# Varying an antibody Fv against BC_4937

The target is the UPF0349 protein BC_4937 from Bacillus cereus.

Target sequence: MIKPLIEFCVGNLASGSQAALEKLEKDPNLDVMEYGCLGYCGICFEGPFALVNGEVVQGATVEELVNNVYEYLDENPMF

Starting Fv, numbered sequentially along each chain: VH: QVQLVQSGAEVKKPGASVKVSCKASGYILADFPIHWVRQAPGQGLEWMGYIDPEDGETKYNEKFRGKATMTSDTSASTAYMELSSLRSDDTAVYYCARQSFHRLLIVYWGQGTTVTVSS VL: DIVMTQSPSTLSASVGDRVTITCKASQDVDESLAWYQQKPGKAPKLLISDAKLLRSGVPSRFSGSGSGTEFTLTISSLQPDDFATYFCQQDASLPPTFGQGTKLEIK

Predicted complex (target, then binder):
Amino acid sequence: MIKPLIEFCVGNLASGSQAALEKLEKDPNLDVMEYGCLGYCGICFEGPFALVNGEVVQGATVEELVNNVYEYLDENPMF
Amino acid sequence: QVQLVQSGAEVKKPGASVKVSCKASGYILADFPIHWVRQAPGQGLEWMGYIDPEDGETKYNEKFRGKATMTSDTSASTAYMELSSLRSDDTAVYYCARQSFHRLLIVYWGQGTTVTVSS
Amino acid sequence: DIVMTQSPSTLSASVGDRVTITCKASQDVDESLAWYQQKPGKAPKLLISDAKLLRSGVPSRFSGSGSGTEFTLTISSLQPDDFATYFCQQDASLPPTFGQGTKLEIK
Repeated sequence: MIKPLIEFCVGNLASGSQAALEKLEKDPNLDVMEYGCLGYCGICFEGPFALVNGEVVQGATVEELVNNVYEYLDENPMF
Repeated sequence: QVQLVQSGAEVKKPGASVKVSCKASGYILADFPIHWVRQAPGQGLEWMGYIDPEDGETKYNEKFRGKATMTSDTSASTAYMELSSLRSDDTAVYYCARQSFHRLLIVYWGQGTTVTVSS
Repeated sequence: DIVMTQSPSTLSASVGDRVTITCKASQDVDESLAWYQQKPGKAPKLLISDAKLLRSGVPSRFSGSGSGTEFTLTISSLQPDDFATYFCQQDASLPPTFGQGTKLEIK
């Protein structure tokens, strides 16, 4: 049972996505990590984002980001 | 697009059995549990149980133990629920629904199958 | 089993009104609560998960709040398309259980 990997950029977390990380960390079925820089500088300034198994997922708000992460996993099982 | 398409409406006499099918498309049936939920006329929703098509494991609401039998055929991408010893109070709409990745959240619903039990 | 209790059972309101539906759990379910909309003859449609996470494609006039044992679904400006029955559901533990429903009638 390999957990999906959710990756956050520390800069994006500092800009407001921290609550999304904290929400997703509560899910024991997810592997949530943070890194100093993910190399997505253009997106990092546009609002909350994360990588879900290496794919960019964004939201206009923290809550939208969290929802979009789960919707992505519902639509993209088993990679 | 994830879709669950159920078999058509059934009219049965008391004492008979019915087997409702739920054909999944847009994903691999084995990847997520299928839940069954009933809705009696003018009533709310009742969870009946689920099947995990990966290994065939089932979990039943105690109210429906012995009444409902849930199975699946992954090669046909189809889940089934059989109701036995039908009584008039088994008249309801029966839904299959796919679980989310996120735990017991139900995301995708079939269109429902009306089972009417009358003499 | 965790008992979910909705109030009111029926709600009549006009287009443009702010509407609030309440769901109470008999035990702490943290944020593990979903809201569904069901129109006559149709399957339920998921609107909100985890108490407040709005599903894609659901109008932004819908919102959810609460945690623990008390939750609300709010429609900020009621539209004609919102005529339906609404159900809450806890997804914290087996068996998942539903509220009895709230029928929203548009005047």

All structures and binding effects described here come from computer predictions, and none has been measured.

## The light CDR-L2 loop

Round 1. What does light S56D do in CDR-L2?

Result: The ranking hardly moves, so the starting design remains the parent sequence. Aspartate keeps the backbone hydrogen bond to target E71, loses serine's side-chain bond to it, and brings a negative charge near target E75. The pose shifts, giving up salt bridges to target K23 and D74 while adding heavy-chain packing against target P77 and F79. These changes may offset each other.

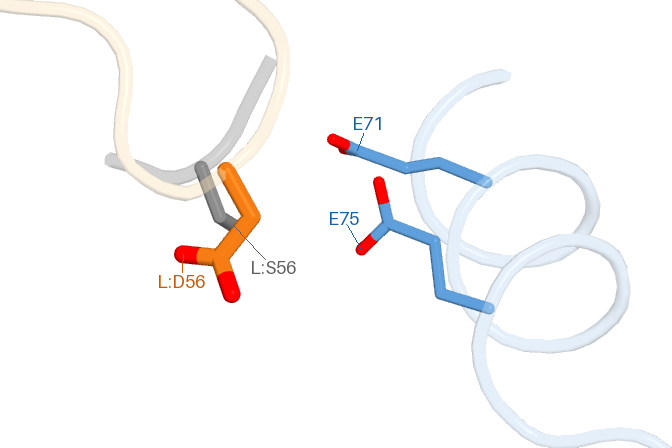
Light S56D near target E71 and E75, with the old binder overlaid on the new pose, the old side chain gray, the new one orange and target residues blue. In every panel, a dashed line is a polar contact in that particular model; some don't hold up in repeat predictions, and the text doesn't count them.

Round 2. How does an aromatic ring fare in the same loop, with light L53F?

Result: The modelled interaction gets stronger, and this becomes the parent sequence. Leucine rested against target E63 and V66, whereas phenylalanine lies along the target helix at E63, E64 and N67. A broad, flat ring may cover that surface better. Elsewhere, heavy Y27, I28 and F101 pick up target P77, F79 and M1 respectively, while heavy R98 loses its salt bridge to target D74, and light E31 and D50 lose theirs to target K23.

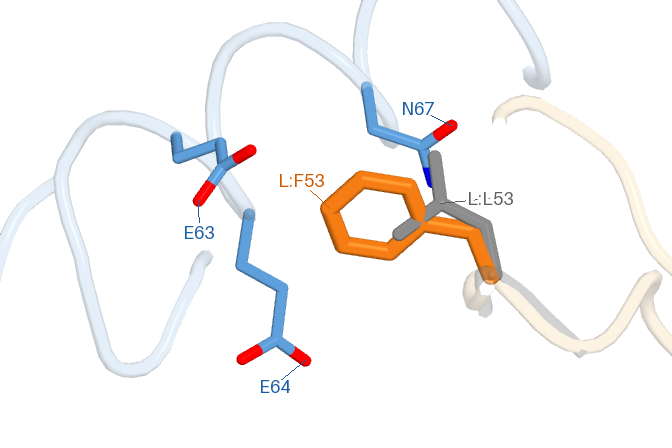
Light L53F with target E63, E64 and N67, the old binder overlaid on the new pose.

## Heavy CDR-H3 and its light-chain neighbors

Round 3. What happens when heavy F101M and H102G enter CDR-H3 together?

Result: The pair ranks lower and is dropped. Heavy F101 nestled among target M1, P4, N29, L30, Y70 and L73, with a backbone hydrogen bond to target D74. Methionine reaches only P4 and N29. Glycine gives up histidine's packing against target Y70 and merely grazes target N29. Poorer coverage of this largely hydrophobic patch is a likely cause, though the blame cannot be divided between the mutations.

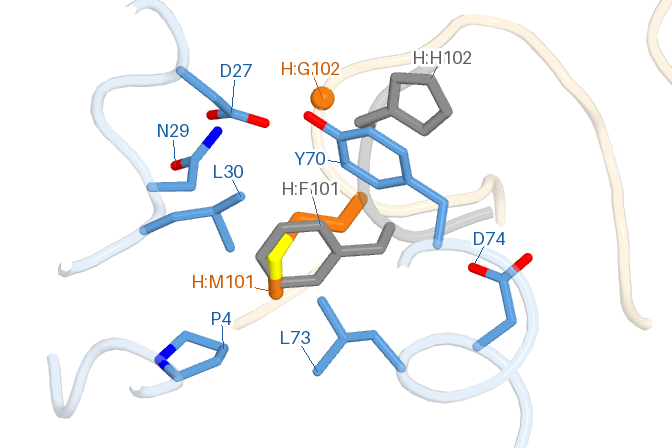
Heavy F101M and H102G with target P4, D27, N29, L30, Y70, L73 and D74.

Round 4. Does heavy R103N, the next position along, make a difference?

Result: The predicted effect is positive, and the mutation joins the parent sequence. A long, positive side chain becomes short and neutral, but neither touches the target consistently, so the contacts do not explain the gain.

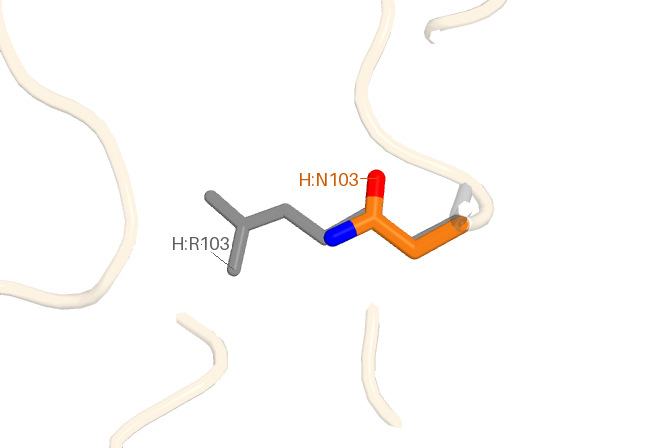
Heavy R103N, with no target residue near enough to draw.

Round 5. What about heavy H102N on its own?

Result: It ranks about level with the parent sequence and is not kept. Asparagine leans on target Y70 as histidine did, suggesting that a ring is optional here. Heavy S100 loses its hydrogen bond to target D74, and heavy F32 and F101 replace heavy I28 against target F79.

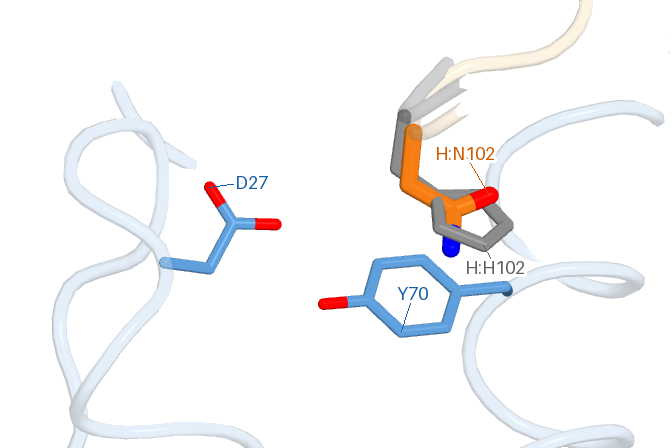
Heavy H102N with target D27 and Y70.

Round 6. How does heavy F101Y combine with light R55N in CDR-L2?

Result: The combination is computed to be strongly unfavorable and is discarded. No reliable pose emerges, so the new contacts are unknown. In the parent sequence, heavy F101 occupies the hydrophobic patch and light R55 forms salt bridges with target E71 and D74. Adding a hydroxyl to the former or removing the latter's charge could each be costly.

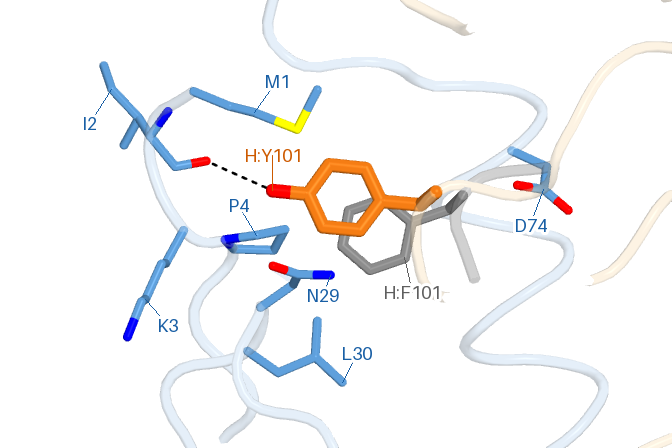
Heavy F101Y with target M1, I2, K3, P4, N29, L30 and D74.

Round 7. What follows from pairing heavy S100A with heavy H102N?

Result: The modelled interaction gets weaker, and the parent sequence stands. Alanine lacks the hydroxyl that bonded to target D74 and only brushes that residue. Asparagine still sits against target Y70 and adds hydrogen bonds to it and to target D27. The serine bond also vanished in round 5 without penalty, so its loss alone is a poor explanation.

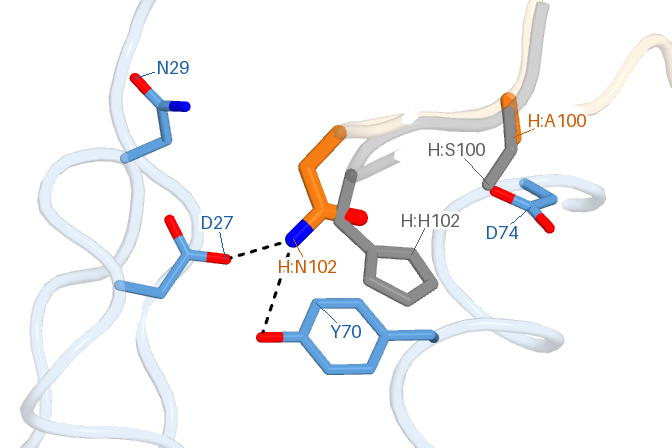
Heavy S100A and H102N with target D27, N29, Y70 and D74.

## Around target E63 and the target's tail

Round 8. What is the effect of neutralizing a CDR-L1 charge with light E31N?

Result: The predicted effect is neutral, and glutamate stays. It sits near the similarly charged target E63, while asparagine makes no lasting contact. Any relief from repulsion may be small, or offset by the loss of the light S56 side-chain hydrogen bond to target E71.

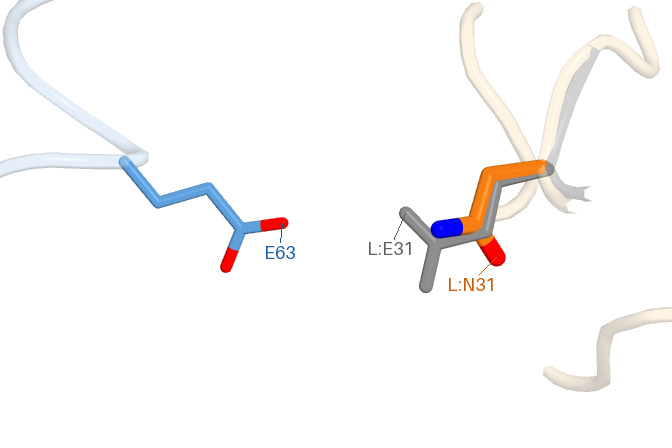
Light E31N with target E63.

Round 9. How do heavy R98W in CDR-H3 and light K52Y in CDR-L2 fare together?

Result: This variant ranks far lower, and neither mutation is kept. Heavy R98 donated a hydrogen bond to the backbone of target D74, but tryptophan finds no stable partner on the target. At light 52, tyrosine trades lysine's salt bridge with target E63 for packing on that residue and hydrogen bonds to target E63 and N67. Heavy CDR-H1 also rearranges against target P77 and F79. Both mutations remove positive charge facing an acidic surface, and this round cannot separate their effects.

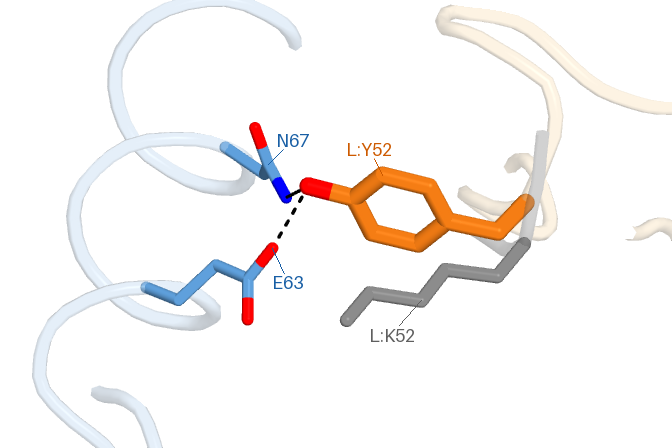
Light K52Y with target E63 and N67.

Round 10. Does shortening a CDR-H1 side chain with heavy I28V matter?

Result: The modelled interaction is essentially unchanged, so isoleucine remains. Valine loses the contact with target F79 and just skims target M78. Heavy F32 and F101 take over at F79, which may compensate.

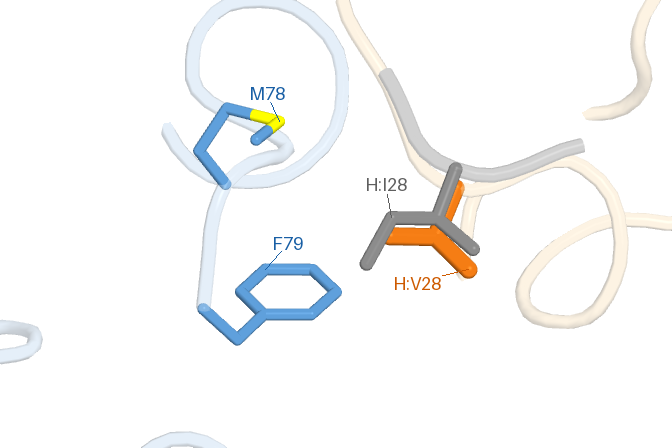
Heavy I28V with target M78 and F79.

## Along the acidic helix

Round 11. What does a smaller, polar ring do in light F53H?

Result: It ranks alongside the parent sequence and is not adopted. Phenylalanine covered target E63, E64 and N67, while histidine settles against target N67 and N68 and hydrogen bonds to target E71. Among other shifts, light K52 loses its salt bridge to target E63 and heavy Y108 gains a hydrogen bond to target E75. The helix seems to accept a ring in more than one place.

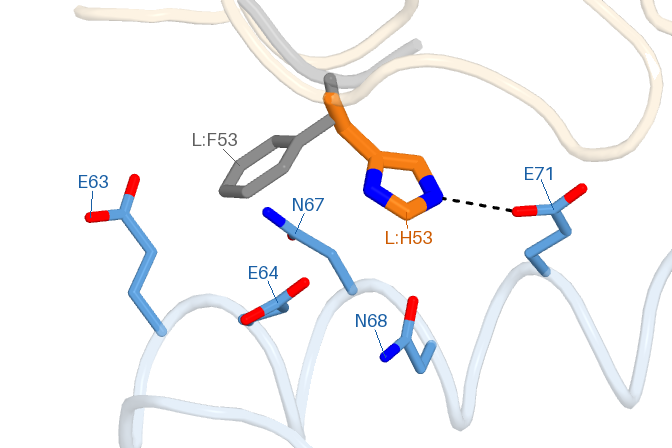
Light F53H with target E63, E64, N67, N68 and E71.

Round 12. What happens when heavy S100A comes with light P96L in CDR-L3?

Result: The pair is computed to be slightly favorable, and both mutations enter the parent sequence. Alanine again gives up the hydrogen bond to target D74, and neither proline nor leucine at light 96 steadily touches the target. The contacts leave this small gain unexplained, and neither mutation can claim it alone.

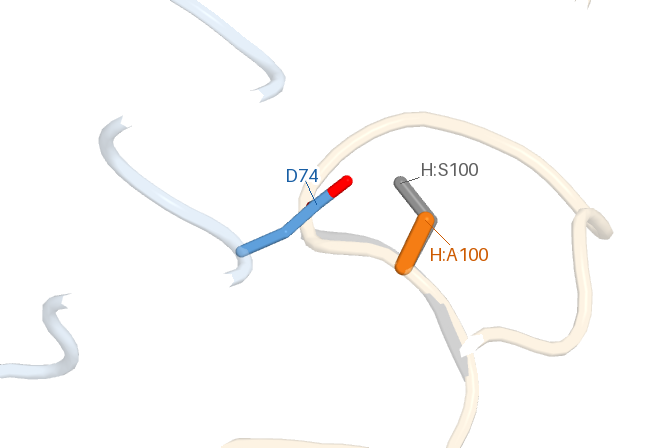
Heavy S100A with target D74.

Round 13. How does adding a hydroxyl with light F53Y play out?

Result: There is no appreciable change in rank, and phenylalanine is retained. Tyrosine keeps the packing on target N67, hydrogen bonds to target E63 instead of lying against it, and leaves target E64. Light R55 swaps its salt bridge with target E71 for one with E75, and light S56 loses its side-chain bond to E71. The similar showing of all the rings suggests that shape matters more here than polarity.

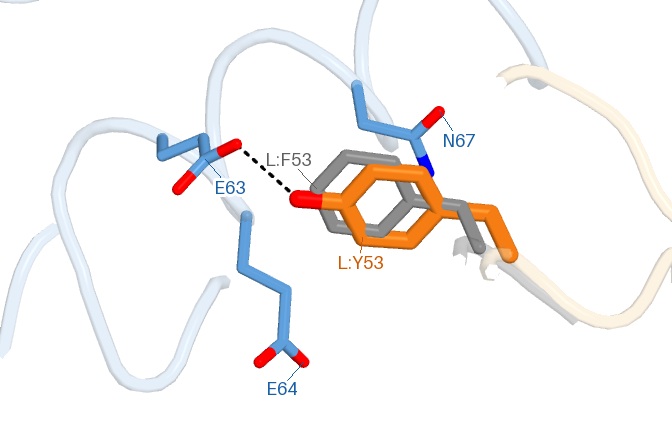
Light F53Y with target E63, E64 and N67.

Round 14. What comes of combining heavy H102A and light R55N?

Result: The predicted effect is strongly negative, and the pair is set aside. The binder cannot be placed with confidence. Alanine removes the ring that met target Y70, and asparagine removes the charge that paired with target E71 and D74. Light R55N is shared with round 6, making it the main suspect, although it is never tested alone.

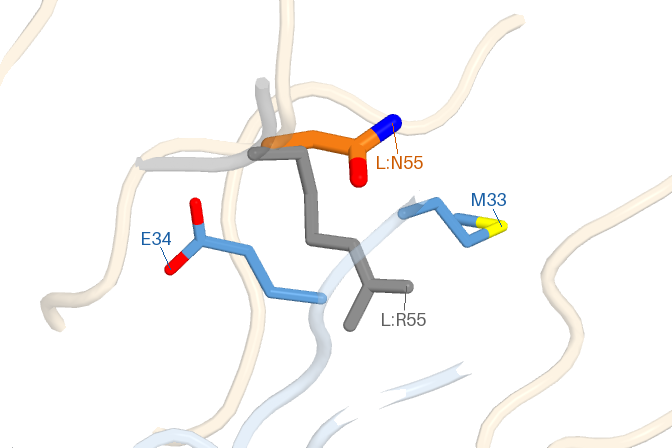
Light R55N with target M33 and E34, the old binder overlaid on the new pose.

Round 15. What does light K52Y do by itself?

Result: The modelled interaction holds about steady, and lysine stays. A hydrogen bond to target N67 replaces the salt bridge to target E63, while light F53 moves off E63 toward target N68 and E71. This points to heavy R98W as the likelier cause of the drop in round 9, though the parent sequence has changed a little since then.

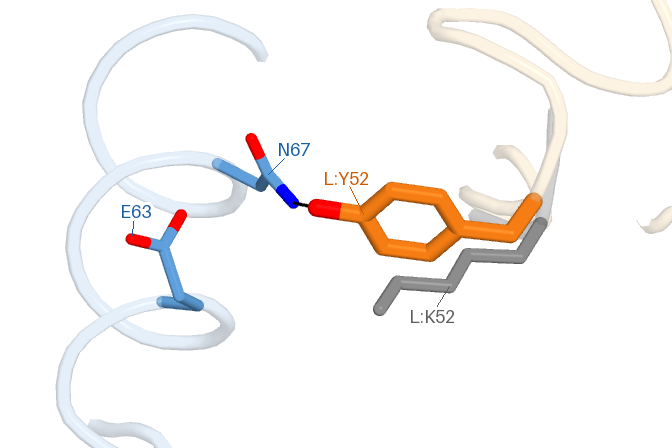
Light K52Y alongside target E63 and N67.

Round 16. How does a different positive side chain, light R55K, compare?

Result: The swap is computed to be neutral and is not carried forward. Lysine preserves the packing and salt bridge with target E71 but loses the bridge to target D74. Set beside the asparagine variants, this suggests that a positive charge near the helix matters more than arginine's exact contacts.

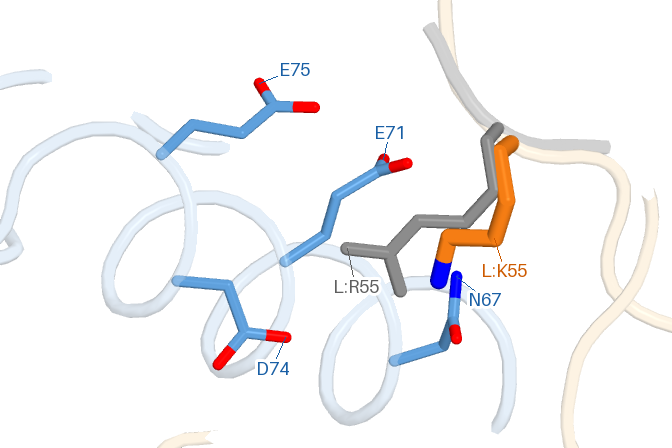
Light R55K with target N67, E71, D74 and E75.

Round 17. What about light E31D in CDR-L1 with light S93E in CDR-L3?

Result: The rank is much the same, leaving the parent sequence in place. The shorter aspartate no longer sits close to target E63, and light 93 has no persistent target contact before or after. Target E75 gains packing from heavy Y108 and a salt bridge from light R55, with no clear predicted benefit.

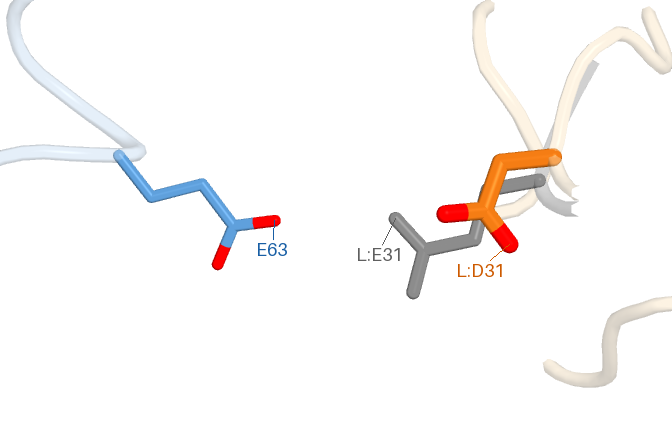
Light E31D with target E63.

## The whole interface

The best design is the round 12 variant, which carries light L53F and P96L with heavy S100A and R103N. It ranks far higher than the start, and its interface is predicted with confidence.

Final sequence: VH: QVQLVQSGAEVKKPGASVKVSCKASGYILADFPIHWVRQAPGQGLEWMGYIDPEDGETKYNEKFRGKATMTSDTSASTAYMELSSLRSDDTAVYYCARQAFHNLLIVYWGQGTTVTVSS VL: DIVMTQSPSTLSASVGDRVTITCKASQDVDESLAWYQQKPGKAPKLLISDAKFLRSGVPSRFSGSGSGTEFTLTISSLQPDDFATYFCQQDASLPLTFGQGTKLEIK

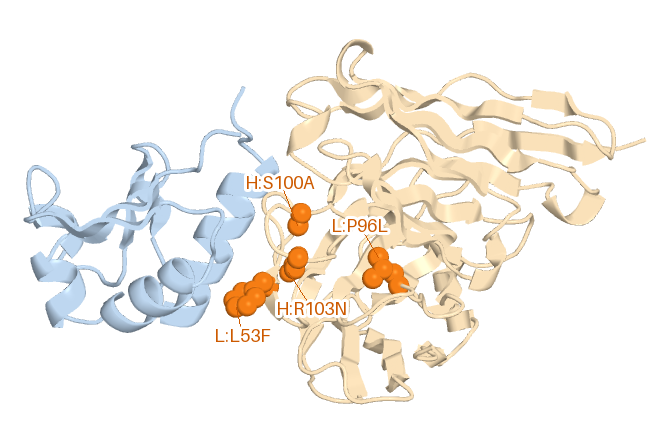
The final complex, with the target pale blue, the binder pale orange and side chains that differ from the start as orange spheres.

The predictions favor a binder that meets the target's acidic helix with a flat ring and positive charge. At light 53, phenylalanine outranks leucine, and histidine or tyrosine does about as well as phenylalanine. At light 55, arginine or lysine suits the acidic stretch around target E71, while heavy R98 appears worth keeping for its bond to the backbone of target D74.

They also favor phenylalanine at heavy 101, spread over the patch around target P4, L30 and L73, with histidine or asparagine at heavy 102 against target Y70. Histidine is the safer choice when heavy 100 is alanine. Hydrophobic heavy CDR-H1 residues cover target P77 and F79, and asparagine is preferred to arginine at heavy 103 despite making no steady contact. Heavy 28 and light 31, 52 and 56 tolerate the single mutations tried.

The changes to avoid, all inferred from paired mutations, are removing the charge at light 55, placing tryptophan at heavy 98, and stripping the rings from heavy 101 and 102 together.